Nanobody designs against a Bacillales ribosomal-protein-alanine N-acetyltransferase

The target is a ribosomal-protein-alanine N-acetyltransferase from Bacillales, or possibly one domain of it. The site spans a helical face, neighbouring strands and the loops beside them.

Target sequence: METERFLLRQMTLEDSPAVFEIFSDPDVTKDMGEAPFEHVAQAEDVIRFMNSLYEQNQAIRWGIIKKEDSTLVGTCGYNGWETNRGSRGEIAYDLAKKHWRQGYMSEILKKVITFGFETMGLNRIEAFTYLDAAPSIRLLQKMGFQEEGILRGYAYSQGKYLDNRCFSLLKQEWEESMK

Starting nanobody: EVQLQASGGGLVQAGGSLRLSCAASGRLSSNYITAWFRQAPGKEREFVTAISWSGDIPSYTDSVKGRFTISRDNAKNTVYLEMNSLKPEDTAVYYCATGLSRFTNRRFRPSGFAYWGQGTQVTVSS

A model of the two together, with the target as the first chain:
């Protein structure tokens, strides 16, 4: 799957050094509620785990490859989806800090959102942030997501229950915005 | 790759106790959380409790609070479920599962866990 500047593909263990570099940065991991990685084996675990969930049809997580130099700059996809009593998916994304503020994730998310509505057949795409994750909040607003409220004590992270903001985008809203 | 082996099930009378074990082969790290699920006949698999690698216990499902205790022994790479004051409604196949904390932190649904042990049957007679 491609955008102008990026290739979105399944990760392999060869991507582990790049994934480790991204998630060893405390600024990146604080918005995910996780401690920074200390060992490349933790990045290998992420890749194996996400590929296992993909094989089980439970989640999608692509590596984001910058076409210019073939470097992995982040990951994106869907943490899961529901099909029984609705059609909704939870979008997820992360980007190496040095690539922030360059319009990268906006370009990438346009493609991932299109995949969710058109290929996955979703009616609703959801996103969750921690309360003070300002870059992610601004990005979701820019992409047309609406904040629906605060889910109190929704996430358990590093020994604490933390609140999340819930954002959503409906297929009808997305189609209207493309006119 | 992580492989899990659940054991310790059996038949007990109501009010009795059992200890389940979930032994892991392969490497577990601070990324991982281990959970117990159970599946009664004709029902969907449901979350019971979980424990992080560092020993944090996010929750117990309400029906087992005060009766079940999860713990871990890092030297043996094993997670335990002590089940006390057992009731007939605790009858189920019990499964242990492991997943990355970052993908389970909002909810403990089965779909958030990629590695599953074989189930162990717990039967509580009235």
């Amino acid at each position: 799957m491609e955008t102008e500047r990026f290739l979105l593909r399944q990760m392999t263990l060869e991507d582990s050094p790049a994934v480790f570099e991204i998630f060893s940065d405390p600024d990146v991991t604080k918005d995910m509620g996780e401690a920074p990685f200390e060992h490349v084996a933790q990045a290998e675990d992420v890749i194996r785990f996400m590929n296992s969930l993909y094989e089980q049809n439970q989640a999608i997580r692509w590596g984001i490859i910058k076409k210019e130099d073939s470097t992995l700059v982040g990951t994106c996809g869907y943490n899961g989806w529901e099909t029984n009593r609705g059609s909704r998916g939870e979008i997820a994304y992360d980007l190496a800090k040095k690539h922030w503020r360059q319009g990268y994730m906006s370009e990438i998310l346009k493609k991932v959102i299109t995949f969710g509505f058109e290929t996955m057949g979703l009616n609703r795409i959801e996103a969750f942030t921690y309360l003070d994750a300002a870059p992610s909040i601004r990005l979701l607003q820019k992409m047309g997501f609406q904040e629906e409220g605060i889910l109190r004590g929704y996430a358990y992270s590093q020994g604490k229950y933390l609140d999340n903001r819930c954002f959503s985008l409906l297929k009808q809203e997305w189609e209207e915005s493309m006119k | 790759e992580v492989q899990l082996q659940a054991s310790g099930g059996g038949l007990v009378q109501a009010g009795g106790s059992l200890r389940l074990s979930c032994a892991a082969s392969g490497r577990l790290s601070s990324n991982y959380i281990t959970a117990w699920f159970r599946q009664a006949p004709g029902k969907e698999r449901e979350f019971v409790t979980a424990i992080s690698w560092s020993g944090d216990i996010p929750s117990y499902t309400d029906s087992v609070k005060g009766r079940f205790t999860i713990s871990r022994d890092n030297a043996k790479n094993t997670v335990y479920l002590e089940m006390n004051s057992l009731k007939p409604e605790d009858t189920a196949v019990y499964y242990c599962a492991t997943g990355l904390s970052r993908f389970t932190n909002r909810r403990f649904r089965p779909s958030g866990f990629a590695y599953w042990g074989q189930g162990t049957q717990v039967t509580v007679s009235s």

Numbering is sequential along each chain and follows no antibody scheme. All structures and binding effects here, however plausible, are computed rather than measured.

At the start, the binder's CDR1 lies against target Q42 and D45, and CDR2 meets target Y156 and Y161. CDR3 places L100 and F103 on target F49, R102 by target F23 and E34, and R106 in a salt bridge with target E90. Each design mutates the best design so far, beginning with this one.

Design 1. S29→D in CDR1 and I57→T in CDR2 come out ahead in the prediction and are kept. Binder position 29 switches its hydrogen bond from target D45 to Q42, a more suitable partner for an acid. Where I57 only grazed target Y156, T57 makes backbone hydrogen bonds to Y156 and G159 and packs against Y161. Either change could be responsible.

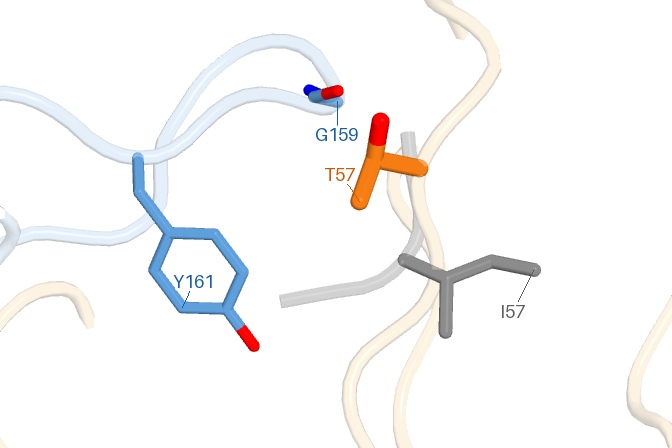
I57→T near target G159 and Y161, with the old binder laid onto the new pose; in close-ups the old side chain is gray, the new one orange and target residues blue. Here and below, any dashes link polar atoms that lie close in one sampled model; only those that persist from model to model count as bonds in the text.

Design 2. D29→Q, S30→V and N31→L, all in CDR1, are predicted to be strongly deleterious and are dropped. No reliable pose emerges. Binder D29 had hydrogen-bonded to target Q42, and N31 to the backbone of target A35, so the loop may miss these polar anchors.

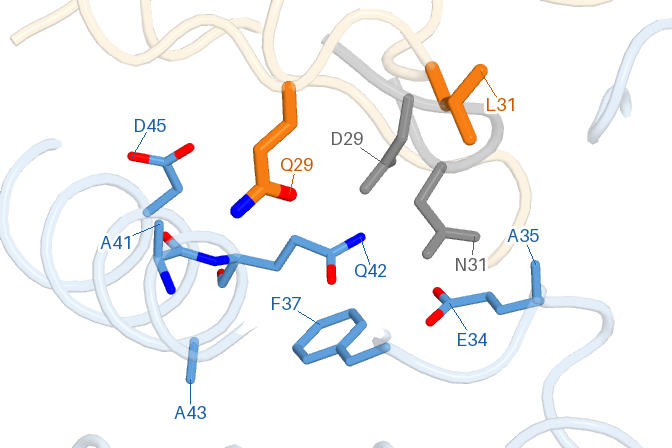
N31→L and D29→Q, laid onto the earlier pose near target A35, F37 and Q42.

Design 3. The CDR3 mutations R102→M, N105→P and G112→R are predicted to be beneficial and carry forward. M102 still packs on target F23 and E34, giving up a salt bridge to E34 but removing a positive charge near target R61. P105 loses a hydrogen bond to target Y130 while keeping the backbone pairing with Y156. R112 reaches the backbone of target N79, beyond the range of glycine.

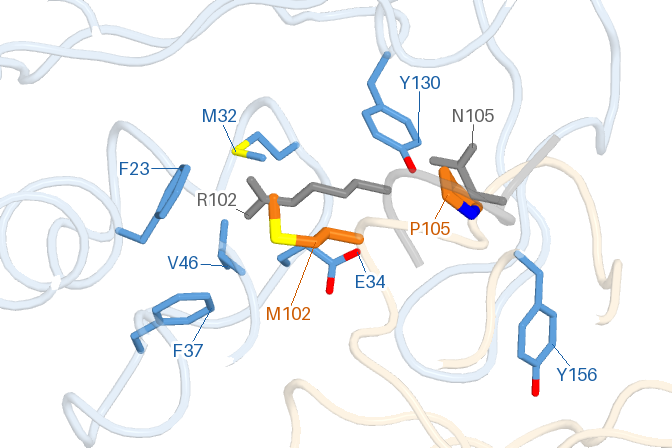
R102→M and N105→P among target F23, E34, Y130 and Y156.

Design 4. With P58→W in CDR2 and F108→Y and F113→H in CDR3, the design falls far behind in the prediction and is discarded. Binder F108 had packed on target Y156, while P58 and F113 were peripheral. Added bulk near Y156 might interfere, but without a confident pose this is conjecture.

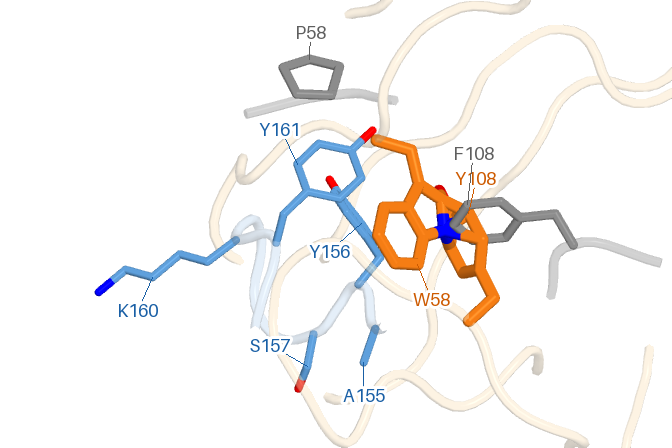
F108→Y and P58→W, laid onto the earlier pose near target Y156 and Y161.

Design 5. N31→W and P58→L are predicted to be roughly neutral and are not adopted. W31 gives up the asparagine's hydrogen bond to target Q42 and spreads across target F23, M32, E34, F37 and V46. L58 packs on target Y156. The pose shifts and binder R27 leaves target H39, so gains and losses may cancel.

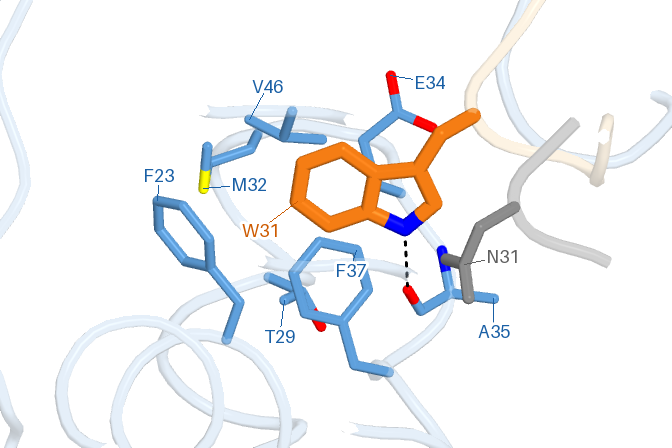
N31→W beside target F23, M32, F37 and V46.

Design 6. S52→N in CDR2 and the reversion M102→R come out behind in the prediction and are set aside. Binder position 52 moves its hydrogen bond from the backbone of target G159 to that of Q158. R102 makes the same contacts as methionine, though its charge may suit this partly hydrophobic spot less well. CDR1 also loses contacts with target Q42.

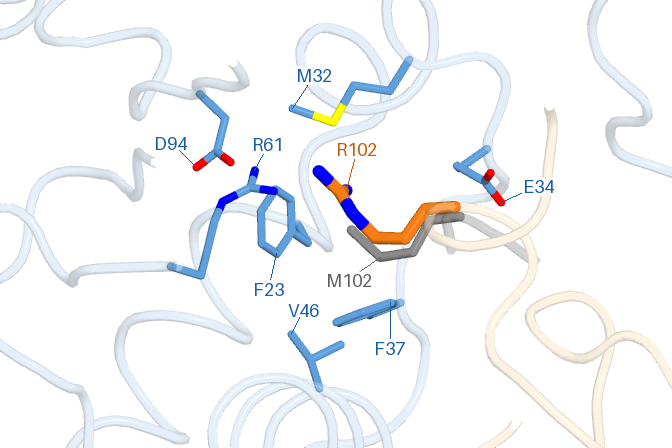
M102→R near target F23, E34 and R61.

Design 7. L100→N, R107→L and Y115→W in CDR3 are predicted to be deleterious, leaving Design 3 in place. Leucine packed on target D45 and V46, whereas polar N100 hardly reaches the surface. W115 loses the tyrosine's hydrogen bond to D45, and L107 only brushes target Y154. The lost packing and hydrogen bond are both plausible causes.

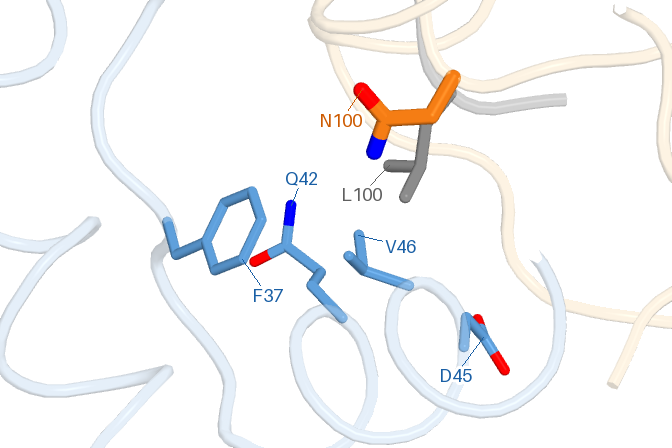
L100→N facing target D45 and V46.

Design 8. Y32→W in CDR1, with R107→P and P110→A in CDR3, comes out ahead in the prediction and becomes the best design so far. Y32 touched target Q42 and hydrogen-bonded to D45; the larger W32 packs on D45 and F49. The pose shifts, bringing binder L100 onto F49 too. P107 and A110 make little or no contact, so better coverage of F49 is an appealing explanation, though loop shape may also matter.

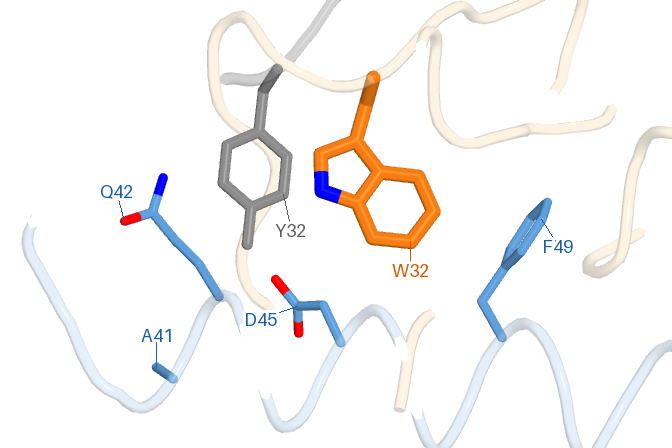
Y32→W near target Q42, D45 and F49.

Design 9. S59→A and L100→D are predicted to be highly deleterious and are rejected. There is no dependable pose. Binder S59 only skimmed target Y161, but L100 lay on target V46 and F49. An aspartate there would probably bury a charge on a hydrophobic surface next to the acidic target D45.

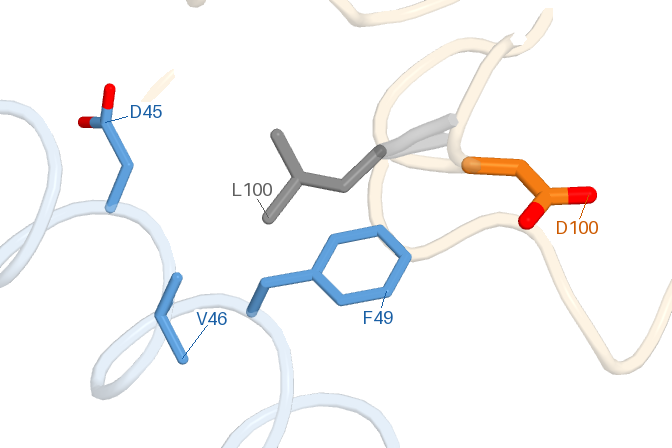
L100→D, laid onto the earlier pose at target D45, V46 and F49.

Design 10. L100→M, S101→Y and R109→T put the design far behind in the prediction and are not kept. M100 preserves the packing on target V46 and F49, Y101 adds contacts with target E34, S157 and Q158, and T109 removes a charge near target R88. These changes do not explain the result. The tyrosine may displace CDR3, since binder F103 leaves F49 and R106 loses its backbone pairing with target Y154.

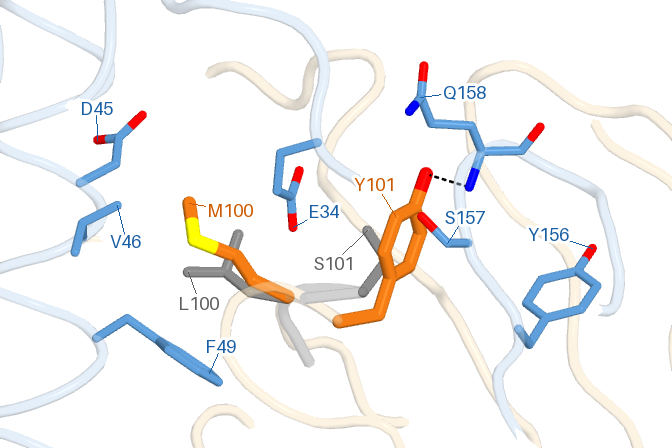
L100→M and S101→Y among target E34, V46, F49 and Q158.

Design 11. R27→N in CDR1, with F113→S and A114→V in CDR3, is predicted to be severely deleterious and is abandoned. No convincing pose is found. Asparagine cannot replace the salt bridge from binder R27 to target D45. A114 sat against target F49 and L53, with a backbone hydrogen bond to Q56, and a branched valine may not fit there.

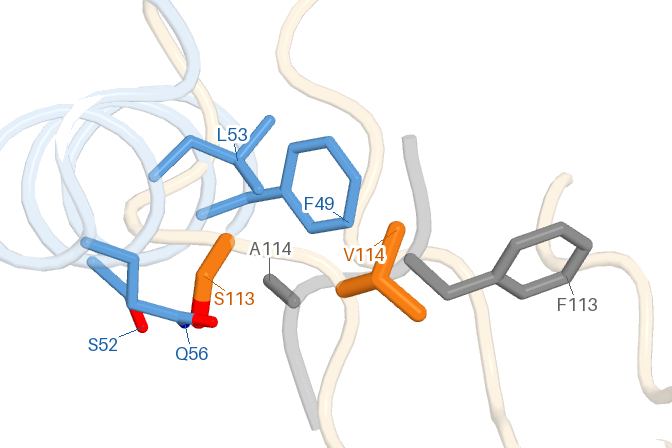
A114→V and F113→S, laid onto the earlier pose near target F49, L53 and Q56.

Design 12. D56→G in CDR2 and F113→Y in CDR3 are predicted to be beneficial, and both stay. Neither position makes more than glancing contact before or after. However, neighbouring binder T57 regains its backbone hydrogen bonds to target Y156 and G159, and D29 regains its bond to target Q42. Glycine's flexibility may help CDR2 settle.

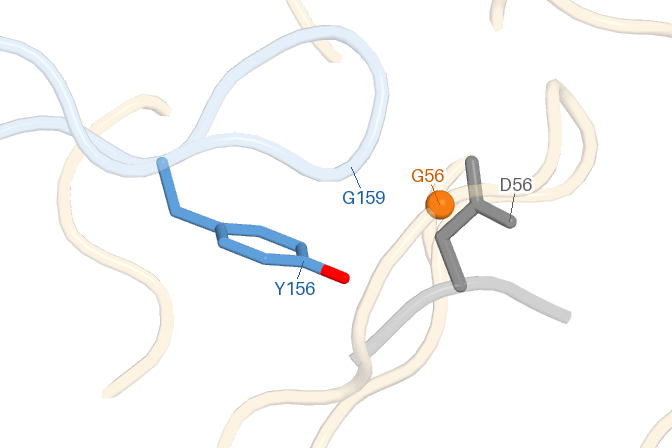
D56→G beside target Y156 and G159.

Design 13. The CDR2 pair S52→G and G55→L comes out far behind in the prediction and is dropped. Both original residues lay lightly against target Q158 and G159. G52 loses touch and L55 packs on target Y156, while binder I33 leaves Y156 and T57 loses its backbone pairing with G159. The mutations may distort the CDR2 turn.

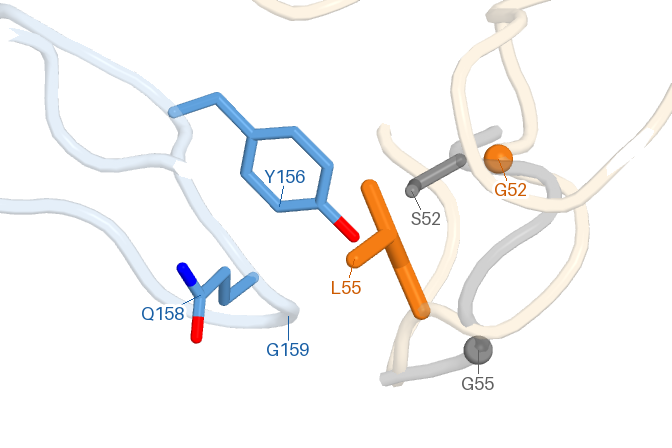
G55→L and S52→G near target Y156, Q158 and G159.

Design 14. W32→R, S54→Y and S111→T are predicted to be strongly deleterious, so Design 12 stands. R32 forms a salt bridge with target D45 but gives up the tryptophan's packing on F49. Y54 and T111 turn light touches into packing on target Q158 and Q58, respectively. The added contacts may be a poor exchange for an aromatic ring against F49.

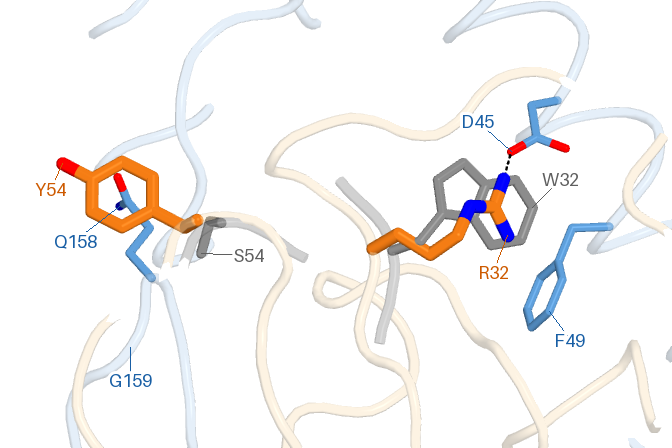
S54→Y and W32→R near target Q158, D45 and F49.

Design 15. G55→S and R112→A fall well behind in the prediction, a large loss, and are discarded. Alanine loses the arginine's hydrogen bond to target N79 and salt bridge with E90, and the pose shifts. S55 makes little contact, but binder T57 again loses its pairing with target G159, as it did when G55 became leucine. Both mutations may contribute.

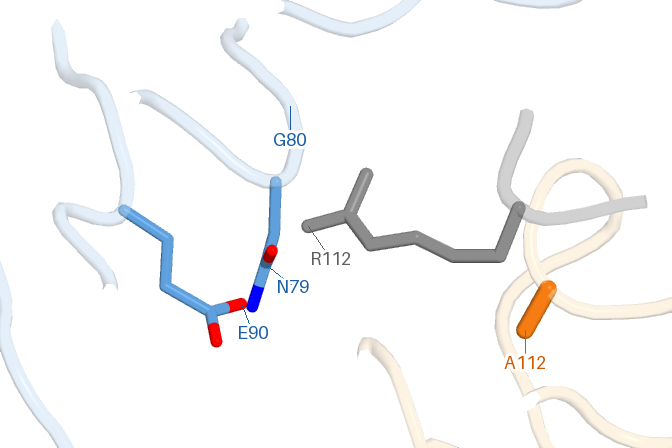
R112→A beside target N79 and E90.

Design 16. N31→T in CDR1, with R109→E and S111→G in CDR3, comes out ahead in the prediction and is carried forward. T31 packs on target F37 and Q42, which asparagine was by now only grazing, and binder D29 no longer sits close to the like charge of target D45. E109 and G111 remain peripheral. Threonine's compact, partly nonpolar side chain may suit this spot.

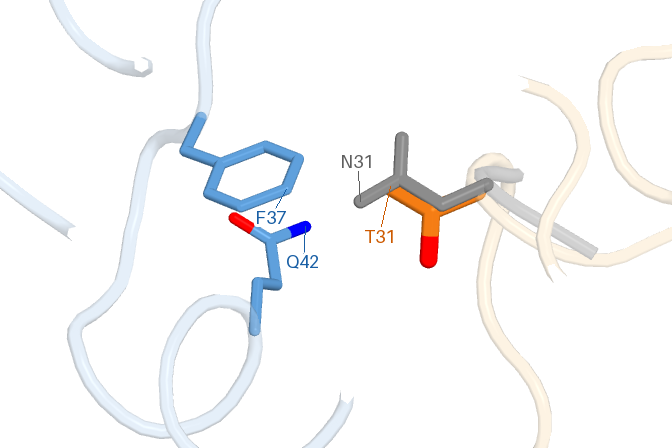
N31→T against target F37 and Q42.

Design 17. R106→H and A114→T are predicted to be highly deleterious and are rejected. H106 stays on target Y154 but loses the salt bridge to E90, and binder R112 loses its own as well. T114 keeps target F49 but not L53 or Q56. Both the lost charge pairing and a branched residue at 114 are plausible causes.

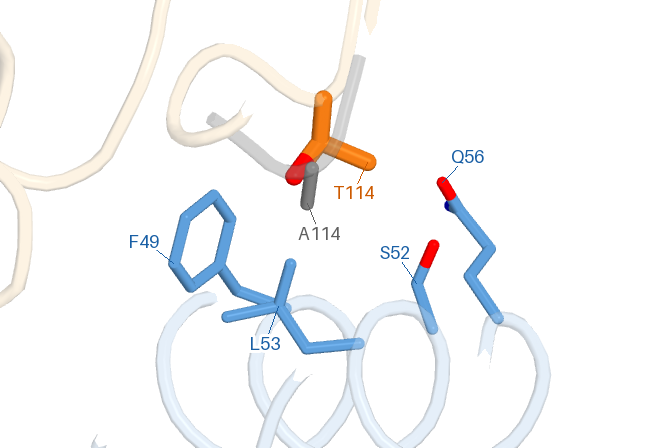
A114→T near target F49, L53 and Q56.

Design 18. R112→K and Y115→S come out behind in the prediction and are not retained. Lysine keeps the salt bridge to target E90 and the packing on N79, but loses the hydrogen bond to the N79 backbone. S115 loses the tyrosine's contact with target F49. Preserving charge is apparently not enough to offset these losses.

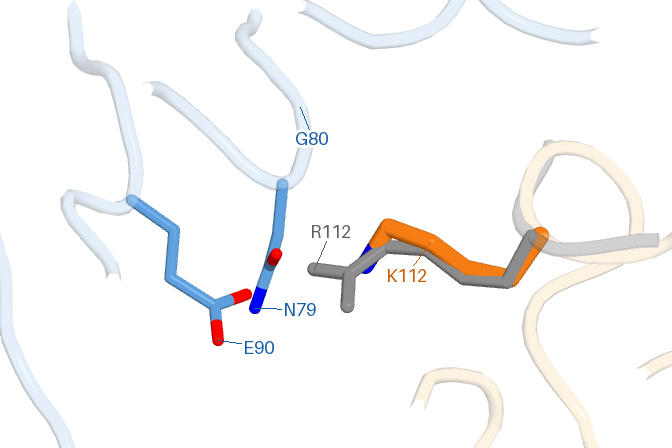
R112→K beside target N79 and E90.

Design 16 is the best overall. It comes out far ahead of the start in the prediction, with a confidently modelled interface.

Final sequence: EVQLQASGGGLVQAGGSLRLSCAASGRLDSTWITAWFRQAPGKEREFVTAISWSGGTPSYTDSVKGRFTISRDNAKNTVYLEMNSLKPEDTAVYYCATGLSMFTPRPFEAGRYAYWGQGTQVTVSS

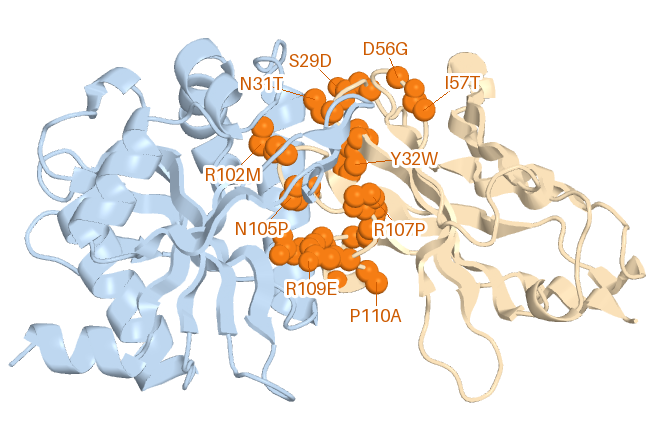
The final complex, with the target pale blue, the binder pale orange and side chains that differ from the start as orange spheres.

Mutations always came in groups, so preferences at single positions are inferences. The predictions favor hydrophobic coverage of the target helix around V46, F49 and L53, supplied by binder W32, L100, F103, Y115 and a small A114. They favor arginines at binder 106 and 112 facing target E90, with R112 also bonding to the N79 backbone. Methionine at binder 102 suits the patch of target F23, M32 and F37, while binder D29 and T31 meet target Q42. At target Y156 and G159, the favored arrangement is backbone hydrogen bonding through binder T57 and P105, with glycines at binder 55 and 56.

The predictions disfavor designs with a polar or acidic residue at binder 100, a branched one at 114, a replacement for G55 or either arginine facing E90, or less packing on target F49. Extra contacts from bulky side chains are not in themselves a sign of better predicted binding.